The surface this nanobody covered was mostly beta strand, with a few flanking loops, on a chagasin domain-containing protein (proteinase inhibitor family I42) from Flavobacteriaceae. These structures and binding effects all came from calculation, and none was measured.

Target sequence: MKHLKYLAVLCLLITISSCTSGPLTETDNNTTVEYQLDSPFQIQLEGDAQGKNKWVLQSEIEPVISLTDQNTKVENNKTIYTFNFKVNTDGEKNLVLSYQTEGLESKTFQVKVIAGTMGRILEE

Starting nanobody: QVQLQESGGGLVQAGGSLRLSCAASGSTSDILITGWYRQAPGKEREFVAGILVERRTHYADSVKGRFTISRDNAKNTVYLQMNSLKPEDTAVYYCAVVPFGSPNIVPDDPSQYKYWGQGTQVTVSS

Modelled complex:
């Protein structure tokens, strides 16, 4: 049981520091990520192939972060949503996307973005 | 921690309108959903309306078309505009918040809401 507690702590640290290359996906939901100024980053989410429902950015992210582009493609009977962002200024933002459905439960993707603050926070 | 203060309740005649306010303070950047619930005497608390962050809204069937939920980000305040009020709308109205990071989003499930206001009475006379 002690090694399970260490695994839980390690997973928490990994979720706080998801700075690796590649898009953020559903596995990064409810985590904190850090990016330096001018860093691009990507969120990639799956939806139904029918296209009646869609992922939509719900949070106000400017001026800290900008949405630079978004696109979709259908692959393997699923719709893949790609959202491209750029970090512009120092700050923190709770980034929220929702999967819009008619009159039913809404799925969300939630990530806290810490922008460009490490050098300023840590300066002595 | 989020603190909630409702206002705008009162007595109104059937067919009238009323606007409720829910002012939030504390860690307001951490709000995911703000919802309105109501409880009439002898009944369970029931969902009225909810707003996901700033834009996505959801309504109970009984109020759809008559009530509108909206948000003023500058004031950290969510409003419930209630038009065409009926005597069956009489209840104590509560605002409530689901915090950022909540894993399962069911706007009409009161167990998802961590923070609740004290309530404001709405009375609709016939």
């Amino acid at each position: 049981m002690k090694h399970l507690k260490y695994l839980a702590v390690l997973c928490l640290l990994i979720t706080i520091s998801s700075c690796t290359s590649g898009p953020l996906t559903e596995t990064d939901n409810n985590t904190t990520v850090e990016y330096q100024l001018d860093s691009p980053f990507q969120i990639q989410l799956e939806g139904d192939a029918q296209g009646k429902n869609k992922w939509v950015l719900q949070s106000e992210i400017e001026p800290v972060i900008s949405l630079t582009d978004q696109n979709t493609k259908v692959e393997n009977n699923k719709t893949i949503y790609t959202f491209n962002f750029k970090v512009n200024t120092d700050g923190e933002k709770n980034l929220v996307l929702s999967y819009q459905t008619e009159g039913l439960e809404s799925k969300t993707f939630q990530v806290k973005v810490i922008a460009g603050t490490m050098g300023r926070i840590l300066e002595e | 921690q989020v603190q909630l203060q409702e206002s705008g309740g009162g007595l109104v005649q059937a067919g009238g309108s009323l606007r409720l306010s829910c002012a939030a303070s504390g860690s307001t950047s951490d709000i995911l959903i703000t919802g309105w619930y109501r409880q009439a005497p002898g009944k369970e608390r029931e969902f009225v309306a909810g707003i996901l962050v700033e834009r996505r809204t959801h309504y109970a069937d009984s109020v759809k078309g008559r009530f509108t939920i909206s948000r003023d980000n500058a004031k950290n305040t969510v409003y419930l505009q209630m038009n065409s009020l009926k005597p069956e709308d009489t209840a104590v109205y509560y605002c409530a918040v689901v915090p950022f990071g909540s894993p399962n989003i069911v706007p009409d499930d009161p167990s998802q809401y961590k923070y609740w206001g004290q309530g404001t009475q709405v009375t609709v006379s016939s």

Numbering runs sequentially along each chain, with no antibody scheme. Mutations are always in the binder, and target residues are labelled as such. At the start, CDR1 lay against target N94, V96 and Q110, CDR2 reached target V96, Q100 and T108, and CDR3 ran along the stretch from target E105 to V111. Each mutant was built on and compared with the reference, meaning the best design up to that point, initially the starting nanobody.

The D30G+L52Q mutant's predicted affinity was far lower than that of the reference. D30 in CDR1 had hydrogen-bonded to target N94, and L52 in CDR2 had packed against target T108. Glycine has no side chain to make that bond, and glutamine puts a polar amide in place of a hydrocarbon contact. Either could have mattered, but the mutant had no reliable pose to inspect.

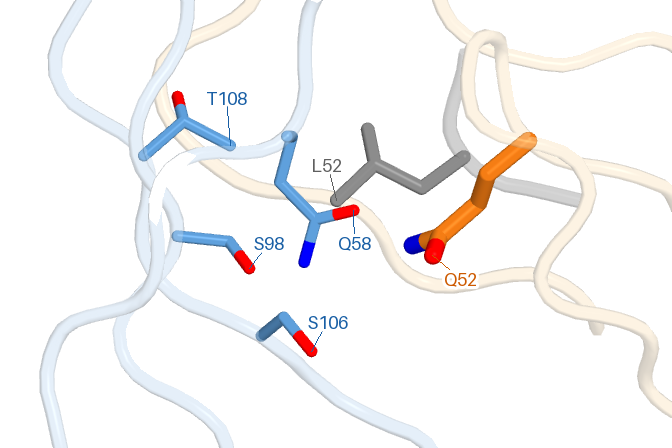
L52Q near target Q58, S98, S106 and T108, with the old side chain in gray, the new one in orange and target residues in blue. In every panel, a dashed line is a polar contact in that particular model; the discussion ignores those that don't recur across predictions.

Modelled affinity following D30E+G101K decreased sharply, and the binder could not be placed with confidence. Glutamate keeps the charge of D30 but moves it farther out, perhaps beyond a good bond to target N94. G101 in CDR3 had hydrogen-bonded through its backbone to target N30 and Q110, a close approach that may leave little room for lysine.

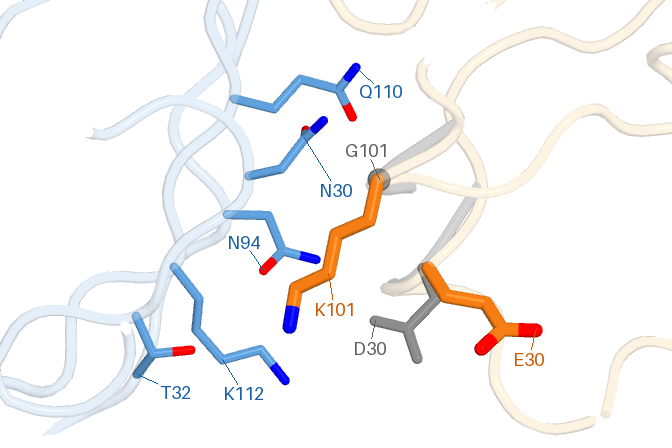
G101K and D30E, overlaid on the reference pose, near target N30, N94 and Q110.

Adding D30E+L32P+L52G was expected to make binding much weaker. Besides altering the partner of target N94, it removed two leucines: L32, which had rested on target V96 and Q110, and L52, on target T108. Proline also constrains the backbone while glycine loosens it, so both loops may have changed shape. No dependable pose emerged to separate these effects.

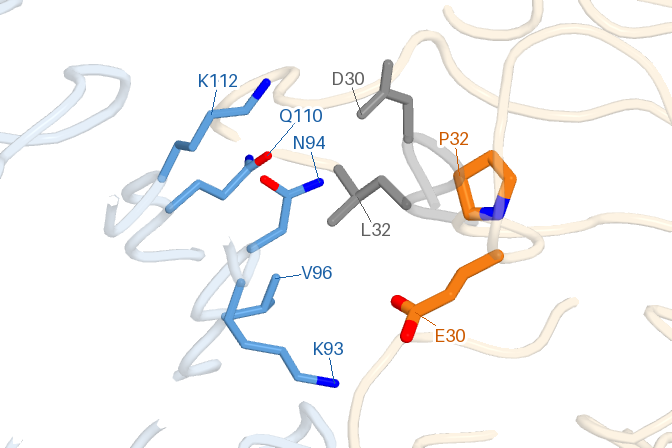
D30E and L32P, overlaid on the reference pose, near target N94, V96 and Q110.

V53D+R56K, both in CDR2, was computed to be unfavorable for binding, and its placement was uncertain. V53 had packed on target V96, a poor neighbor for a carboxylate. R56 had lain against target Q100 and hydrogen-bonded to the backbone of target T101. Lysine keeps the charge, but may not reproduce the bonding geometry of arginine's flat guanidinium group.

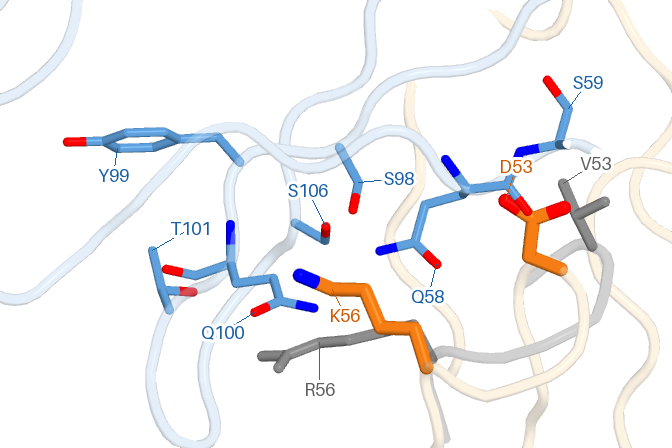
R56K and V53D, overlaid on the reference pose, near target Q58, S59, Q100 and T101.

The F100M+V106I+P107W mutant seemingly had higher affinity in the model, and it became the reference. In CDR3, M100 kept the phenylalanine's packing on target N94, V96 and Q110, though not V111, and I106 sat on target E105 as valine had. P107 had made no lasting contact, whereas W107 packed on target L104 and formed a backbone-to-backbone hydrogen bond with it. Replacing proline frees a backbone NH, which may have helped.

CDR2 adjusted too. V53 picked up target Q58, and E54 traded a like-charge encounter with target E60 for packing and a hydrogen bond to its backbone. The gain could not be assigned to any one mutation.

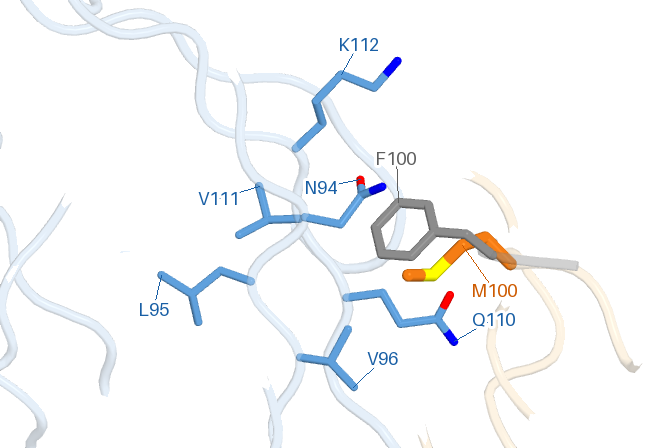
F100M among target N94, V96, Q110 and V111.

Predicted affinity following P103M+I106N was roughly maintained, so the reference stayed. M103 kept the backbone-to-backbone bond with target T108 and added packing on target N29 and N30, but a further bond to T108 was lost, as was binder L52's contact with it. N106 still packed on target E105. Gains and losses may have cancelled, and position 106 evidently could take a polar side chain in this setting.

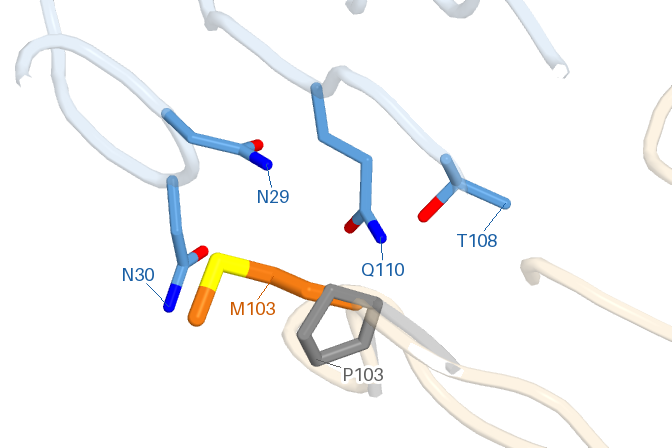
P103M near target N29, N30, T108 and Q110.

Adding S102Q+N104I was predicted to make binding tighter, and this mutant took over as the reference. S102 had only grazed target T108 and Q110, while Q102 hydrogen-bonded to both through its backbone. N104 had brushed target S106 and K107, while I104 packed on target E105, whose methylenes offer some nonpolar surface despite the charged tip. Binder G101 also bonded to target N30.

In CDR2, R56 gained a bond to target Q100 but gave up packing on target Q58 and its bond to target T101, and L52 left target T108. A better-seated CDR3 plausibly outweighed those losses.

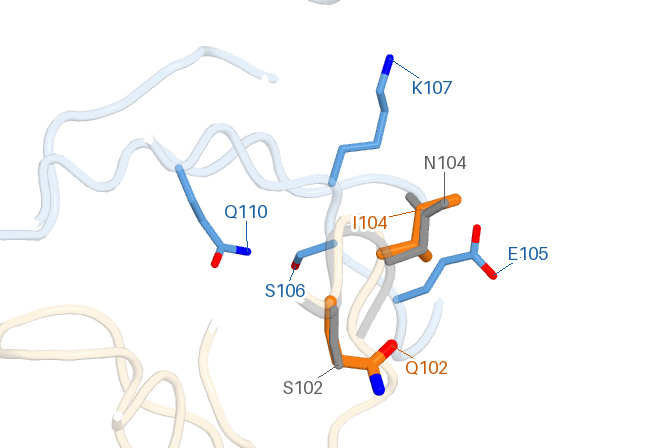
S102Q and N104I near target E105, S106, K107 and Q110.

R56D+M100F was strongly unfavorable for modelled binding. R56 had reached across to hydrogen-bond with target Q100 and S106, while the shorter D56 bonded to target Q58 and S98 instead. F100 touched the same residues as methionine. Elsewhere, binder E54 again faced the like charge of target E60, and binder I105 lost its packing on target S106. Reversing a charge beside an already acidic surface is a plausible cause, though a cost from phenylalanine could not be excluded.

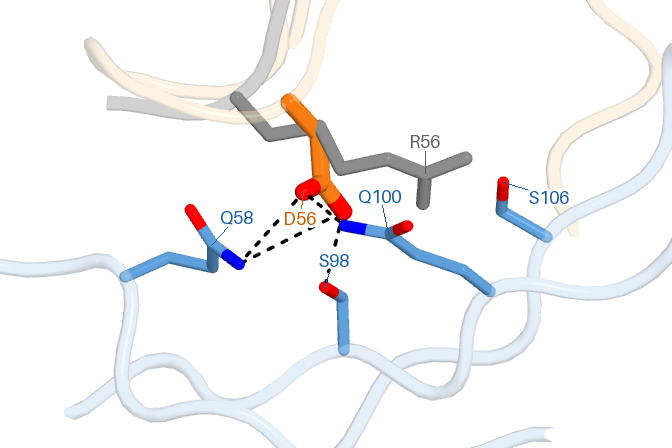
R56D near target Q58, S98, Q100 and S106.

The V53Q+W107I mutant's computed affinity was higher, making it the new reference. Q53 kept valine's packing on target Q58 and V96 and turned the contact with target S59 into a hydrogen bond. An uncharged amide on a longer stem seems to suit this boundary between nonpolar and polar surface. I107 still packed on target L104, without the backbone bond that W107 had made. Binder E54 gained a backbone-to-backbone bond with target Q58 and L32 gained packing on target V96, while R56 lost its bond to target Q100.

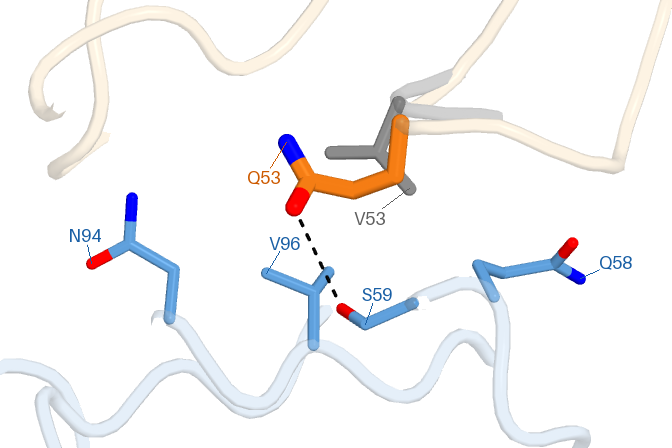
V53Q near target Q58, S59, N94 and V96.

Expected affinity following H58F+D108Q decreased steeply. Binder H58 in CDR2 and D108 in CDR3 had both packed on target L104. Q108 still did, but F58 only skimmed target Q100, L104 and S106, and binder N73 picked up a bond to target E60. These modest changes did not readily explain so large a drop.

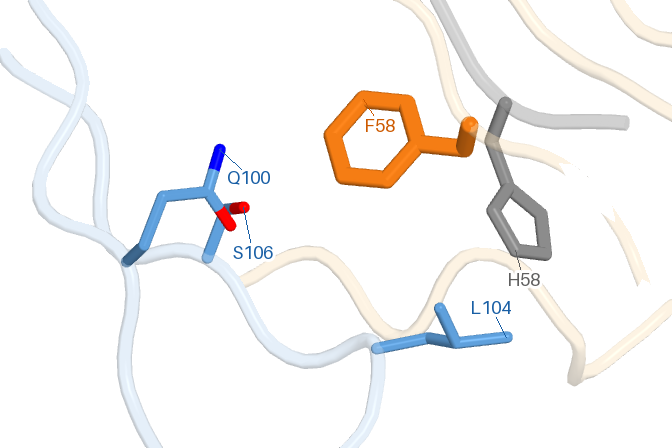
H58F near target Q100, L104 and S106.

Adding L52S+R56Y was predicted to weaken binding greatly, leaving no trustworthy pose. L52 had by then been packing on target Q58, which serine may be too small to cover. R56 had bonded to target Q58 through its backbone, packed on target Q100 and bonded to target S106. Tyrosine offers bulk and a hydroxyl, but lacks arginine's flexibility and charge.

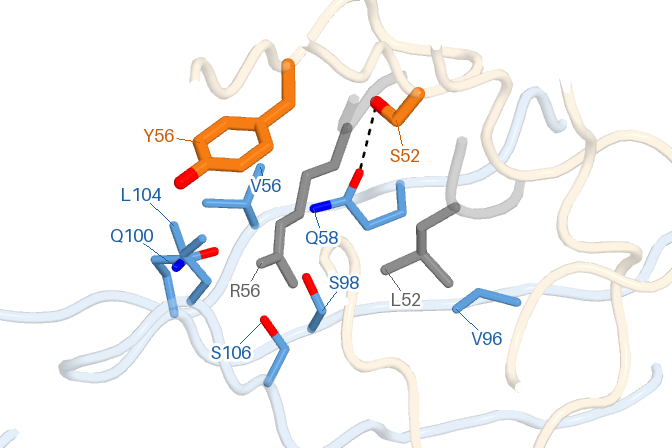
R56Y and L52S near target Q58, S98, Q100 and S106.

M100F+I106P was highly unfavorable for predicted binding, with no convincing bound arrangement. M100 had rested on target N94, V96 and Q110, and I106 on target E105. Phenylalanine had been accommodated in the starting design, so suspicion fell more on proline, which could distort the backbone next to where binder I105 paired with target S106. Still, both mutants that restored F100 fared badly.

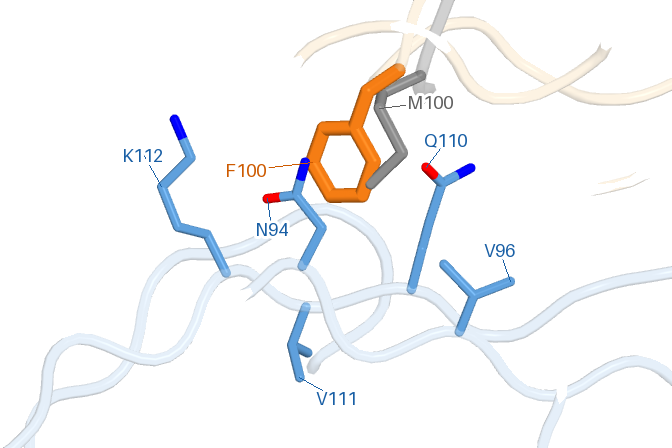
M100F among target N94, V96, Q110 and V111.

The R55L+G101K+I106Y mutant appeared to have far lower affinity in the prediction, and its pose was unresolved. R55 had packed on target Q58 and hydrogen-bonded to the backbone of target L57, which a leucine side chain cannot do. Lysine again replaced the glycine beside target N30 and Q110, and tyrosine brought a large ring to the contact with target E105. Any of the three could have been responsible.

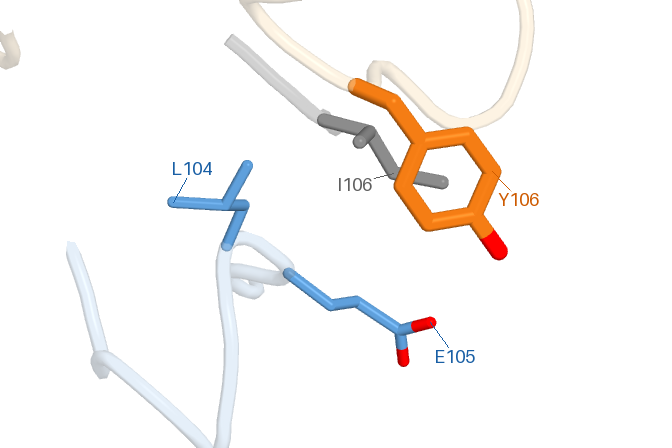
I106Y, overlaid on the reference pose, near target L104 and E105.

Computed affinity following L32F+I107H decreased heavily, and no reliable complex was found. L32 had fitted against target V96 and Q110, where a rigid ring may be too bulky. I107 had packed on target L104. Since tryptophan had been accepted at 107, histidine's polarity seems a likelier problem there than its size.

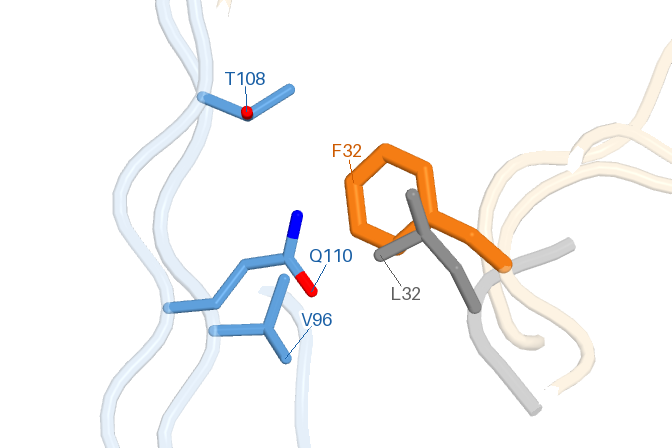
L32F near target V96, T108 and Q110.

Adding R56S+I104G+D108S was expected to make binding weaker. S56 kept the backbone bond to target Q58 and bonded to target Q100 and E105, and binder L52 and H58 also engaged target E105. However, G104 and S108 no longer held target E105 and L104. Their neighbors loosened as well: P103 lost a bond to target T108, I105 its backbone pairing with target S106, and I106 its packing on target E105. The new CDR2 contacts apparently could not make up for a partly detached CDR3.

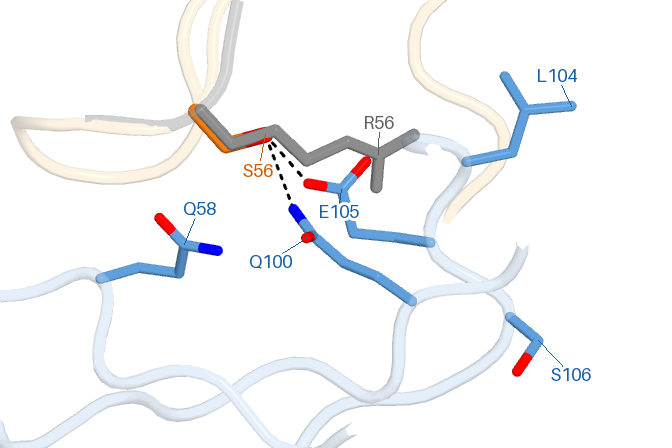
R56S near target Q58, Q100, E105 and S106.

S29I+L32Q, both in CDR1, was very unfavorable for binding in the model and could not be positioned reliably. S29 had bonded to target N94 through its backbone, which isoleucine could do in principle, though its branched bulk might shift the loop. Glutamine put a polar group where L32 had covered target V96 and Q110, probably a poor trade beside the valine.

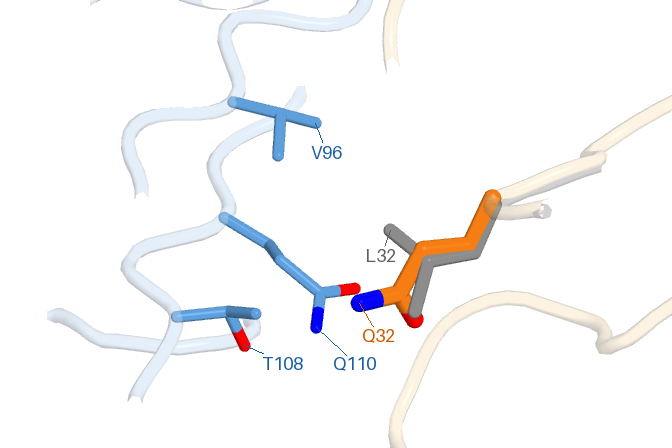
L32Q, overlaid on the reference pose, near target V96, T108 and Q110.

The M100S+I105R mutant's predicted affinity was much lower, again without a credible pose. Serine is probably too short to span target N94, V96 and Q110 as M100 had. I105 had paired its backbone with target S106 and packed on target S106 and T108. Isoleucine favors an extended backbone, and a long, charged arginine may have disturbed that fit.

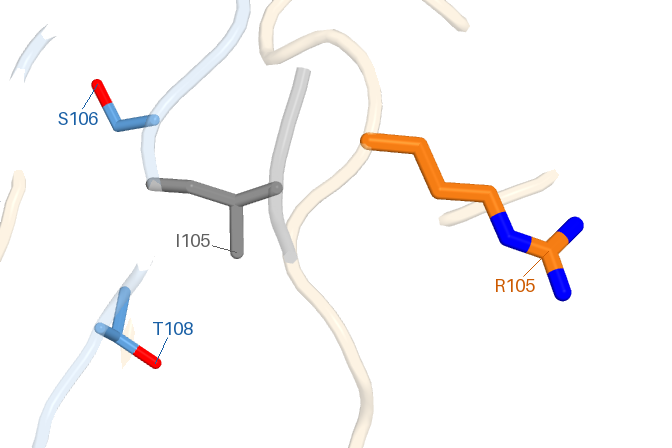
I105R, overlaid on the reference pose, near target S106 and T108.

The best design overall was therefore the reference established by V53Q+W107I. Relative to the start it carried V53Q+F100M+S102Q+N104I+V106I+P107I, and it was predicted to bind far better, with a confidently modelled interface.

Final nanobody: QVQLQESGGGLVQAGGSLRLSCAASGSTSDILITGWYRQAPGKEREFVAGILQERRTHYADSVKGRFTISRDNAKNTVYLQMNSLKPEDTAVYYCAVVPMGQPIIIIDDPSQYKYWGQGTQVTVSS

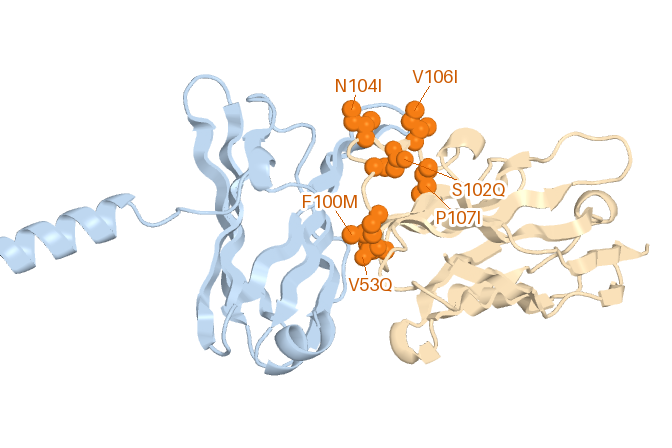
The final complex, with the target in pale blue, the binder in pale orange and side chains that differ from the start as orange spheres.

For this target, the predictions favored a CDR3 lying along the stretch from target L104 to Q110. Binder positions 101 to 103 and 105 supplied backbone hydrogen bonds, with glycine at 101 and glutamine at 102. Isoleucines at 104 to 107 packed on target L104, E105, S106 and T108, although 106 also accepted asparagine and 107 tryptophan. Binder H58 and D108 completed the cover of target L104.

The patch around target V96 favored medium-sized nonpolar side chains, L32 and M100, with the backbone of binder S29 bonded to neighboring target N94. The loop from target L57 to E60 favored mostly polar partners: Q53 to pack and hydrogen-bond, E54 and R55 to bond to its backbone, and R56 to bridge toward target Q100 and S106, with L52 packing alongside.

The predictions argued against acidic replacements at binder 53 or 56, lysine at 101, proline at 32 or 106, and rings at 32, 58 or 100. They also disfavored losing the leucines at 32 and 52, putting charge at 105, or shrinking the CDR3 side chains that packed on the target. Every mutant changed several residues at once, so these preferences remain inferences from combinations.